# Minibinder variants against a cyclophilin TM1367-like protein

The target was a bacterial protein containing a cyclophilin TM1367-like domain. Its site combined strands bearing aromatic side chains with several neighbouring loops.

Target sequence: MPTITIHIGTQTYEADLYEGKGPMAFYNSLPQEIRMSRWGDEFYGSCSAPVKEDATLRDLYEVGEIAFWPPGNAFCIFFGPTPASSDARPRMASPGVPLGKIKGDTSGLRQLGSSVKATVKKKE

Starting minibinder, 64 residues: NPFITADQKAERILKWLEEDGEDITEEDLNHALSGLRYYFYREGRYEEADEAIEELRKLWEAAQ

This is the structural model for those sequences.
């Protein structure tokens, strides 16, 4: 089970990746530095991962999930509702590829500003 | 997982503009509108996509 570390602002998180080609393609592209923009309780940022759209596409996510958004080639971190949400569940701007889930509490992400730098790497 | 419709997506963006319009940056708006285009295109409504995007952008501009 691949695990990654996400250093974002002054915070550090670990996430477990789902099985599948998309998560593995993202994993094998690491490490990366990703400049991320905030969109409600989501950060998203363009990355260099060759993730392909497949049958796992969805736009509804859970708090703590990470995903790949194909239109922007973006790595996404969800920690609450976004402007696209109709309830407390995160909703991506359009369907993306689920990548995995951050372990533990993500509420600290709300304390970060509108733009942050993230460093994402394999946990070895 | 069934996707929401293009009209539902546009309605959610409209509510967001009504609630937070003065605080929405152009970058945030463009992100949402890029997503909206996907839903119209999936439904084959190509010209309607441009019309909806322009209407929502005008509403955003008016809220500034």
């Amino acid at each position: 089970m691949p695990t990654i570390t996400i250093h974002i602002g002054t915070q550090t998180y670990e996430a477990d990746l789902y099985e599948g080609k998309g998560p593995m393609a993202f994993y094998n592209s690491l490490p990366q530095e990703i400049r991320m923009s905030r969109w409600g309780d989501e950060f998203y940022g363009s990355c260099s991962a060759p993730v392909k759209e497949d049958a796992t596409l969805r736009d509804l996510y859970e708090v703590g999930e990470i995903a790949f958004w194909p239109p922007g080639n973006a790595f996404c971190i969800f920690f609450g509702p976004t402007p696209a949400s109709s309830d407390a569940r995160p909703r991506m701007a359009s369907p993306g590829v689920p990548l995995g889930k951050i372990k533990g509490d993500t509420s600290g992400l709300r304390q970060l500003g509108s733009s942050v730098k993230a460093t994402v790497k394999k946990k070895e | 997982n069934p996707f929401i419709t293009a009209d539902q997506k546009a309605e959610r963006i409209l509510k967001w503009l009504e609630e937070d319009g003065e605080d929405i940056t152009e970058e945030d708006l463009n992100h949402a509108l890029s997503g909206l285009r996907y839903y119209f295109y999936r439904e084959g409504r190509y010209e309607e996509a441009d019309e909806a995007i322009e209407e929502l952008r005008k509403l955003w501009e008016a809220a500034q």

On the target, the strands supplied Ser37, Arg38, Trp39, Tyr44 and Trp69, while the loops supplied Leu57 to Asp59, Pro83 to Ser86, Arg91 and Ala93 to Pro95. The binder faced them with its N-terminal loop and first two helices. All structures and binding outcomes described here came from computer models of the complex, not from measurements.

## F3K, E27D, A32R and L36Y

The variant carrying F3K, E27D, A32R and L36Y greatly underperformed the starting design in silico. Originally, binder Phe3 lay against target Pro95, binder Glu27 hydrogen-bonded to target Ser37, and binder Ala32 rested on target Trp39. The variant could not be placed reliably, so its contacts were unknown. A long arginine may have fitted poorly beside the tryptophan.

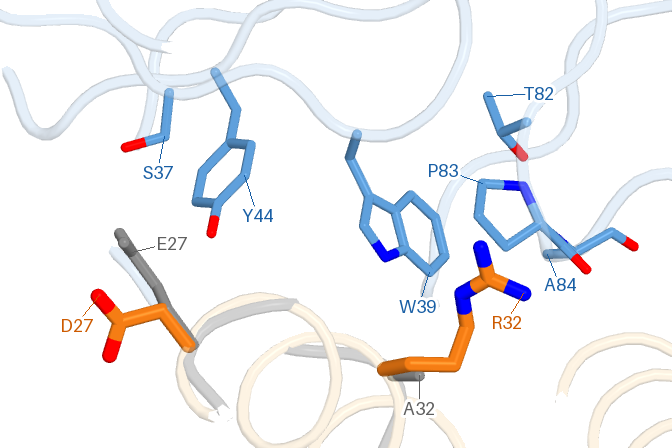
E27D and A32R laid onto the earlier design's pose, with old side chains gray, new ones orange and target residues, including Ser37 and Trp39, blue. Dashes in these pictures mark polar contacts in a single prediction; the text counts only contacts that most of the models share.

## K9W, R12Q, E27Y and Y38E

Together, K9W, R12Q, E27Y and Y38E were predicted to weaken binding relative to the start. They removed binder Lys9, which donated hydrogen bonds to the backbone of target Met92 and Ala93, and binder Tyr38, which covered target Ser94 and Pro95. No dependable pose emerged, but these losses may have outweighed any relief from removing a positive charge near target Arg91.

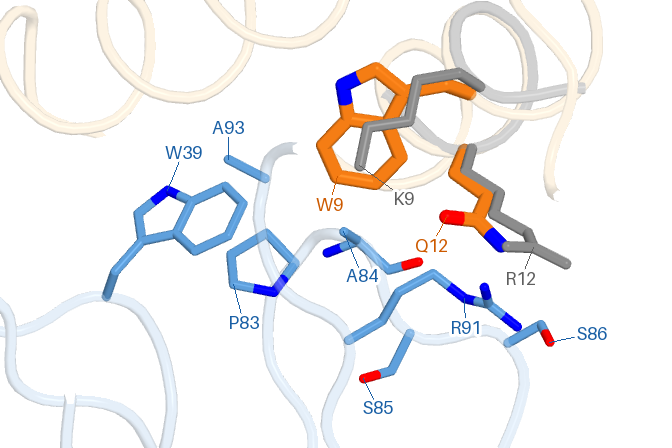
K9W and R12Q overlaid on the earlier pose, near target Ala84, Arg91 and Ala93.

## I4T, H31F, L36F and Y38F

Combining I4T, H31F, L36F and Y38F sharply weakened predicted binding. In the start, binder His31 nestled among target Trp39, Tyr44, Trp69 and Ala93, and binder Ile4 leaned on target Arg91. The variant's placement was uncertain, and the loss could not be assigned to any one mutation.

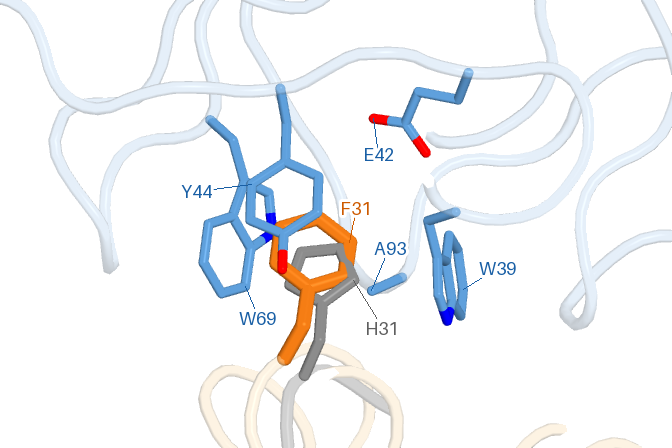
H31F among target Trp39, Tyr44 and Trp69.

## I4V, R12V, W16R and Y38Q

With I4V, R12V, W16R and Y38Q, the binder underperformed the start by a wide margin in silico. Binder Trp16 and Tyr38 had rested on target Pro83 and Pro95, respectively. Aromatic faces pair well with proline rings, so flexible polar replacements plausibly offered less, although there was no trustworthy pose to confirm this.

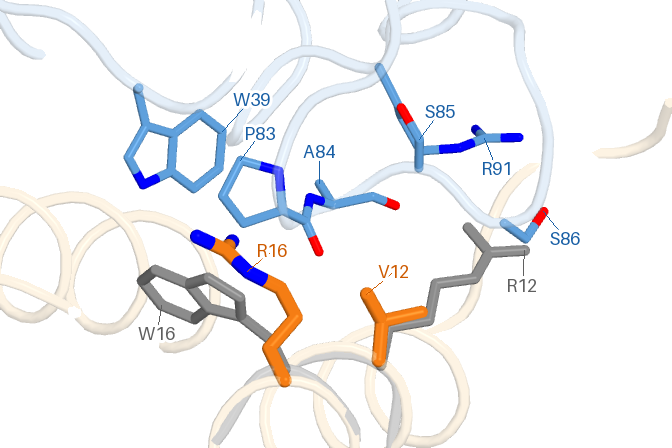
R12V and W16R on the earlier pose, beside target Trp39, Pro83 and Arg91.

## D28Q

The single mutation D28Q was predicted to strengthen binding greatly. Binder Asp28, in the second helix, had contacted target Trp39 and hydrogen-bonded to it through its own backbone. Glutamine kept both interactions and added a hydrogen bond to the backbone of target Arg38, probably because it reaches farther and, unlike aspartate, has an amide that can donate a hydrogen. This variant became the best design so far.

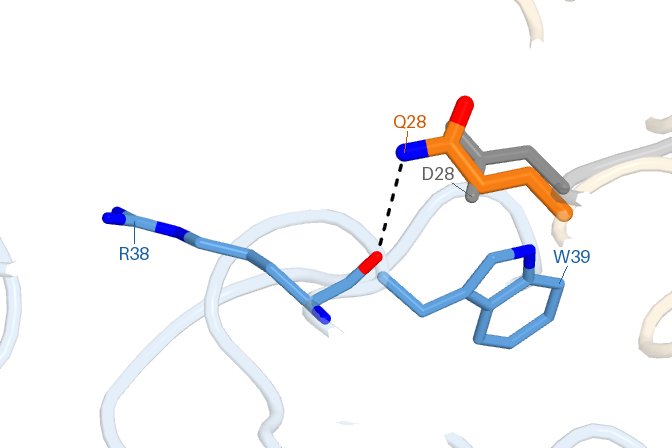
D28Q beside target Arg38 and Trp39.

## E27D, H31R, Y38K and Y39L

Adding E27D, H31R, Y38K and Y39L gave a variant that heavily underperformed the D28Q design in silico. Positive side chains replaced binder His31 and Tyr38, and leucine lacked the hydroxyl with which binder Tyr39 could bond to target Asp59. The new contacts were unresolved, but stripping these rings from the second helix probably spoiled its fit.

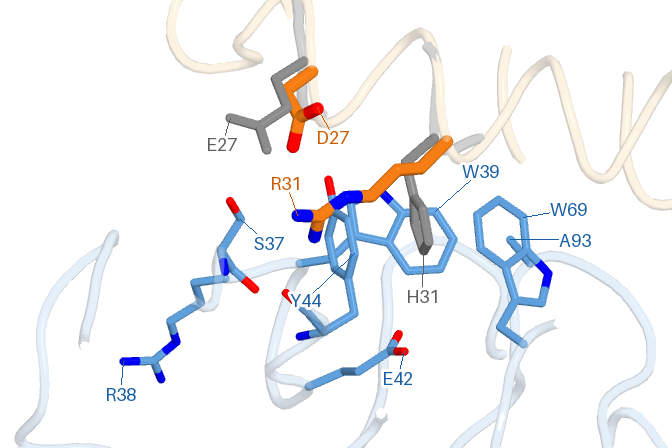
H31R and E27D superimposed on the earlier pose, with target Ser37, Trp39, Tyr44 and Trp69.

## I4V and H31N

Predicted binding was much weaker with I4V and H31N than in the best design so far. Valine shortened the side chain next to target Arg91, while asparagine offered polarity but no ring to the target's aromatic cluster. Losing the ring seemed the likelier cause, though the mutations were not separated and the pose was unreliable.

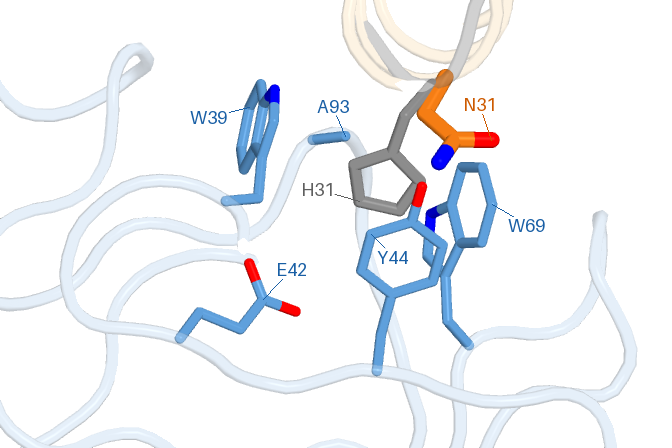
H31N on the earlier pose, surrounded by target Trp39, Tyr44 and Trp69.

## A32F, G35S, Y38K and Y39L

The set A32F, G35S, Y38K and Y39L fell far short of the D28Q design in silico. It enlarged binder Ala32, next to target Trp39, and binder Gly35, which skimmed target Trp69, Ala93 and Ser94. It also removed both tyrosines over target Pro95. Without a settled pose, crowding and lost ring contacts both remained possible explanations.

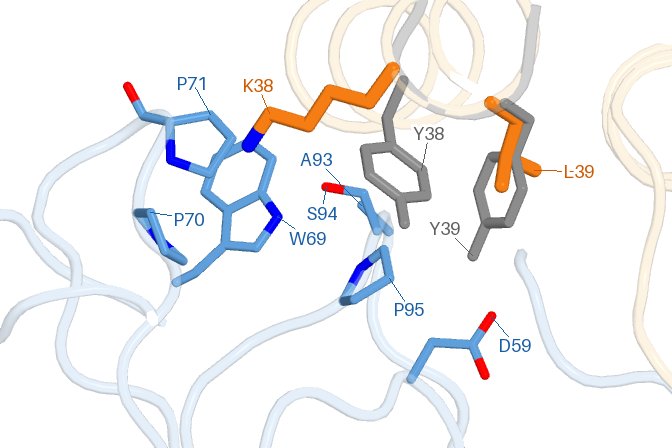
Y39L and Y38K overlaid on the earlier pose, near target Asp59, Ser94 and Pro95.

## K9L and Y39N

The variant with K9L and Y39N far outperformed the D28Q design in silico. Binder Leu9 gave up the lysine's bonds to the backbone of target Met92 and Ala93 and settled against target Ala84. Binder Asn39 lost the tyrosine's contacts with target Asp59 and Pro95 but bonded to the backbone of target Ala93.

Elsewhere, binder Ile4 gained a backbone hydrogen bond to target Asp59, binder Tyr38 bonded to target Glu53, and binder His31 lost contact with target Ala93. Leucine may have helped by avoiding the cost of burying a charge near target Arg91, but neither mutation was tested alone. Both were carried forward.

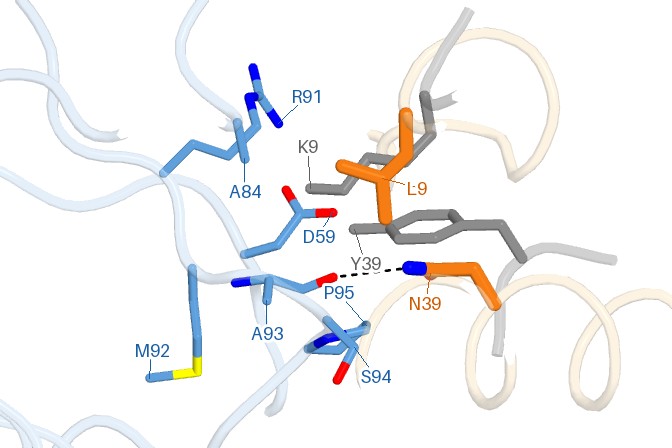
Y39N and K9L with target Asp59, Ala84, Ala93 and Ser94.

## F3S and H31D

F3S with H31D was predicted to weaken binding severely against the new best design. Binder Phe3 had spread across target Leu57, Arg58 and Pro95, a surface too broad for serine. Aspartate at binder position 31 would have brought a strongly hydrated charge among the target's aromatic rings. Either could explain the result, as no reliable complex was obtained.

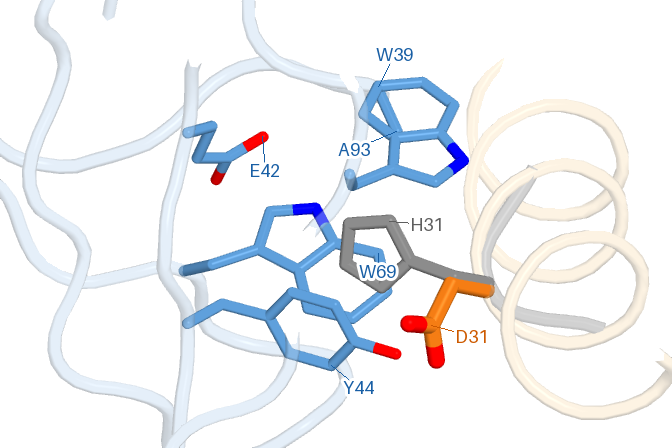
H31D placed on the earlier pose, near target Trp39, Glu42, Tyr44 and Trp69.

## I13L, A32G, S34T and N39Y

The combination of I13L, A32G, S34T and N39Y outperformed the best design so far in silico. Binder Thr34 kept the serine's contact with target Trp69 and also reached target Pro71, plausibly through its extra methyl group. The restored binder Tyr39 exchanged the bond to target Ala93 for one to Asp59 and again covered Pro95. Binder Leu13 and Gly32 only grazed the target.

Binder Gln28 also picked up its bond to the target's Arg38 backbone again. Hydrogen bonds from binder Arg12 to target Ser86 and from binder Tyr38 to target Glu53 disappeared, and binder Ile4 lay less closely against target Asp59. The gain belonged to the set as a whole, and all four mutations were kept.

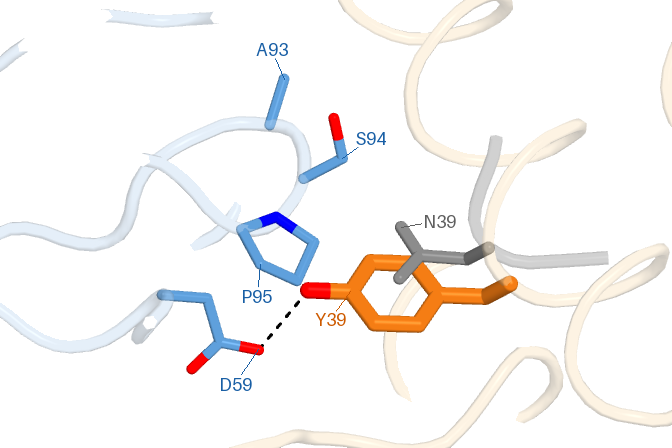
N39Y beside target Asp59, Ala93, Ser94 and Pro95.

## R12D and E27D

R12D and E27D left predicted binding about the same and were not kept. Binder Asp12 removed the like-charge pairing with target Arg91 and traded a bond to the target's Ala84 backbone for one to Ser86. Binder Asp27 lost the bond to target Ser37, and binder Thr34 slipped off target Pro71. The apparently better charge match brought no net benefit.

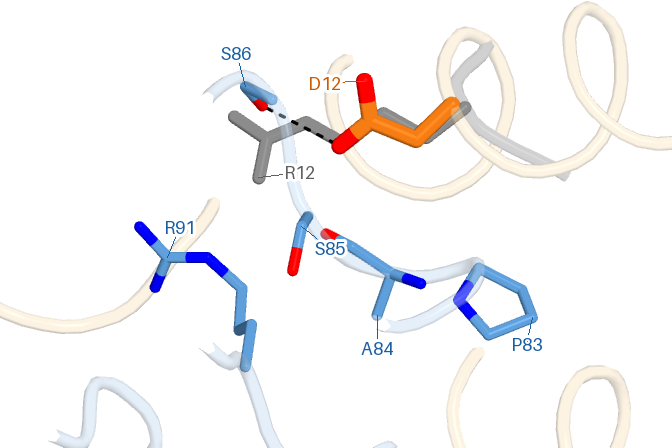
R12D near target Ala84, Ser86 and Arg91.

## F3P, W16Y, Q28M and T34D

A variant bearing F3P, W16Y, Q28M and T34D greatly underperformed the best design so far in silico. Binder Trp16 had spanned target Trp39 and Pro83, and tyrosine offered a smaller face. Methionine could not reproduce the glutamine's bond to target Arg38, and aspartate would have put a charge by target Trp69 and Pro71. With the pose uncertain, any of these could have contributed.

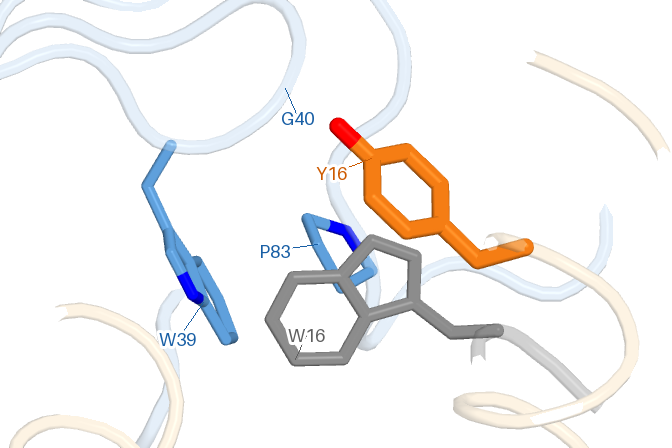
W16Y on the earlier pose, with target Trp39, Gly40 and Pro83.

## E27D

On its own, E27D roughly matched the best design so far in silico. The shorter side chain lost the hydrogen bond to target Ser37 and merely brushed target Tyr44. That bond therefore seemed to contribute little, perhaps because water could replace it. Binder Glu27 was retained.

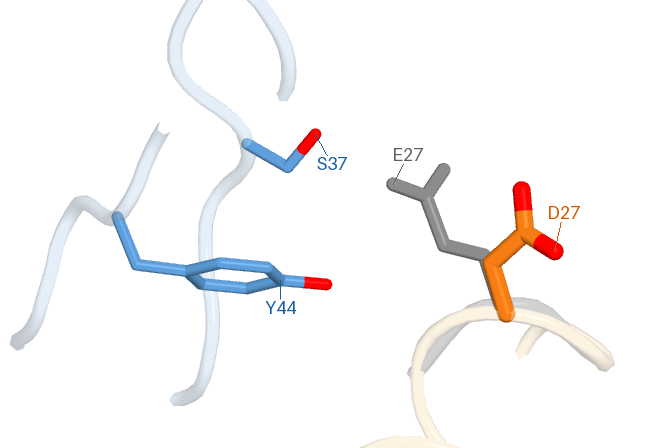
E27D next to target Ser37 and Tyr44.

## L9G, R12Q, H31I and G35F

A large drop in predicted binding followed L9G, R12Q, H31I and G35F. Glycine removed the side chain resting on target Ala84, and branched isoleucine replaced the flat binder His31. Binder Gly35 had lain close to target Ala93 and Ser94, where phenylalanine may have lacked room. The model gave no firm placement against which to check these ideas.

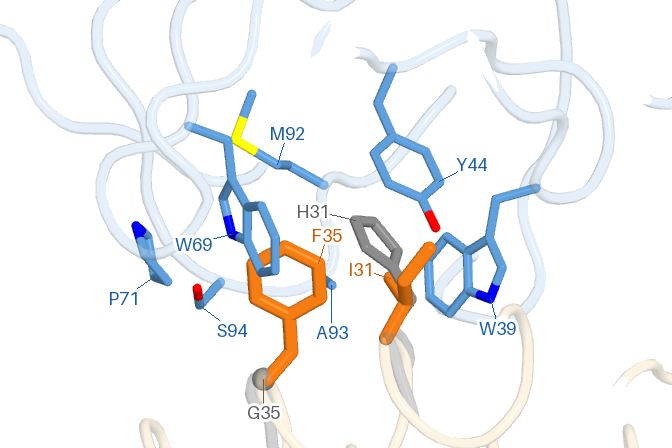
H31I and G35F superimposed on the earlier pose, near target Trp39, Trp69, Ala93 and Ser94.

## F3Y and I4M

F3Y and I4M made little difference to predicted binding. Binder Tyr3 stayed on target Pro95 and bonded to the backbone of target Leu57, but no longer lay against Leu57 and Arg58. Binder Met4 kept the backbone bond to target Asp59 and the contact with Arg91, while spreading onto target Asp59 and Ala84. The binder's loop seemed to tolerate these related side chains, but neither was adopted.

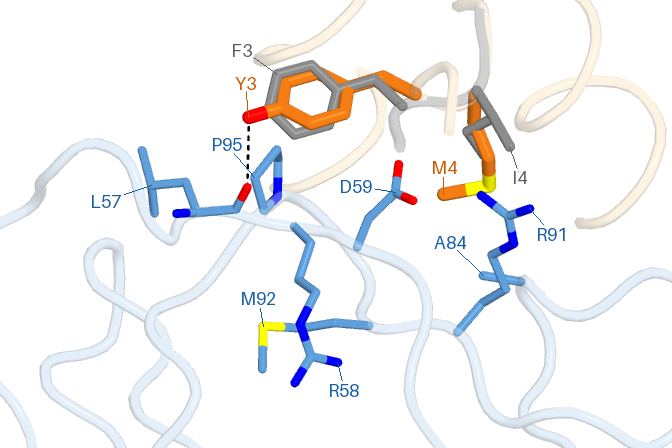
F3Y and I4M with target Leu57, Asp59, Arg91 and Pro95.

## H31F

H31F alone underperformed the best design so far in silico. Phenylalanine kept the histidine's contacts with target Trp39, Tyr44 and Trp69 and added target Glu42 and Ala93, so lost contacts did not explain the result. A smaller, polar ring may have better suited a pocket bordered by a glutamate.

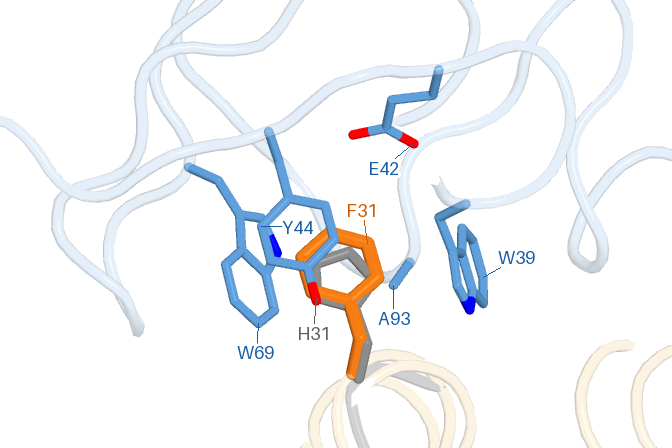
H31F amid target Trp39, Glu42, Tyr44, Trp69 and Ala93.

## R12S, W16N, G32L and Y39R

R12S, W16N, G32L and Y39R together were predicted to weaken binding greatly. Binder Arg39 formed a salt bridge with target Asp59 and bonds to the target's Met92 and Ala93 backbone, but left Pro95 and sat near the positive Arg91. Binder Asn16 bonded to the backbone of target Pro83 and Ser85 while losing target Trp39, which binder Leu32 now contacted. Binder Ser12 made no lasting contact.

Elsewhere the binder gained interactions with target Glu53, but its Gln28 lost the bond to target Arg38, its Thr34 left target Pro71, and its Tyr38 left target Pro95. The new polar bonds apparently did not repay these losses.

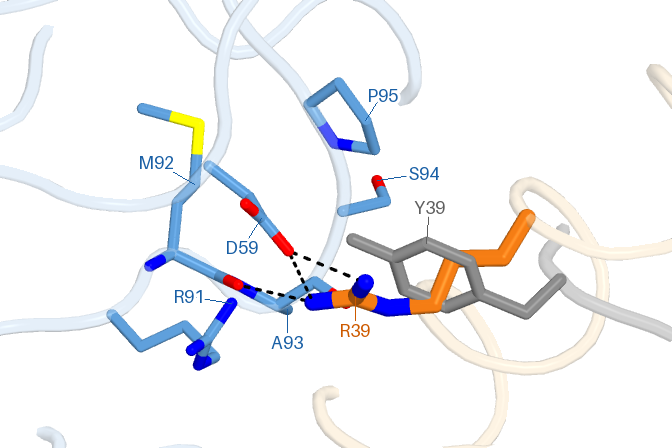
Y39R near target Asp59, Arg91, Met92 and Ala93.

## The best design and what the target favored

The best design overall came from the I13L, A32G, S34T and N39Y variant. It differed from the start by K9L, I13L, D28Q, A32G and S34T, far outperformed it in silico, and had a confidently modelled interface.

Final sequence: NPFITADQLAERLLKWLEEDGEDITEEQLNHGLTGLRYYFYREGRYEEADEAIEELRKLWEAAQ

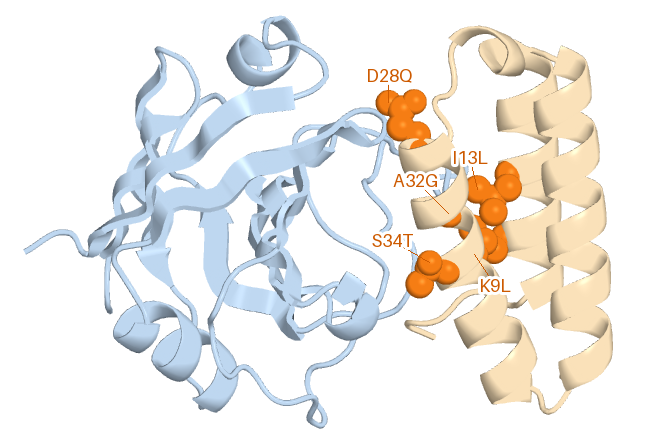
The whole final complex, with the target pale blue, the binder pale orange and side chains that differ from the start as orange spheres.

On the binder's second helix, the predictions favored glutamine at position 28 to reach the target's Arg38 backbone, and histidine over phenylalanine at 31 within the target's aromatic cluster. Single mutations supported both choices. Less directly, grouped mutations pointed to small residues at 32 and 35, threonine at 34, and tyrosine at 38 over target Pro95. Position 39 accommodated tyrosine or asparagine, each with its own hydrogen bond.

Nearer the binder's N-terminus, the favored design had an aromatic ring at 3, a nonpolar side chain at 4, leucine at 9 against target Ala84, and tryptophan at 16 across target Trp39 and Pro83. Positions 12 and 27 both tolerated aspartate. The predictions disfavored every variant that replaced binder His31 or Trp16, as well as combinations that added bulk at 32 or 35 or swapped several interface rings for charged side chains.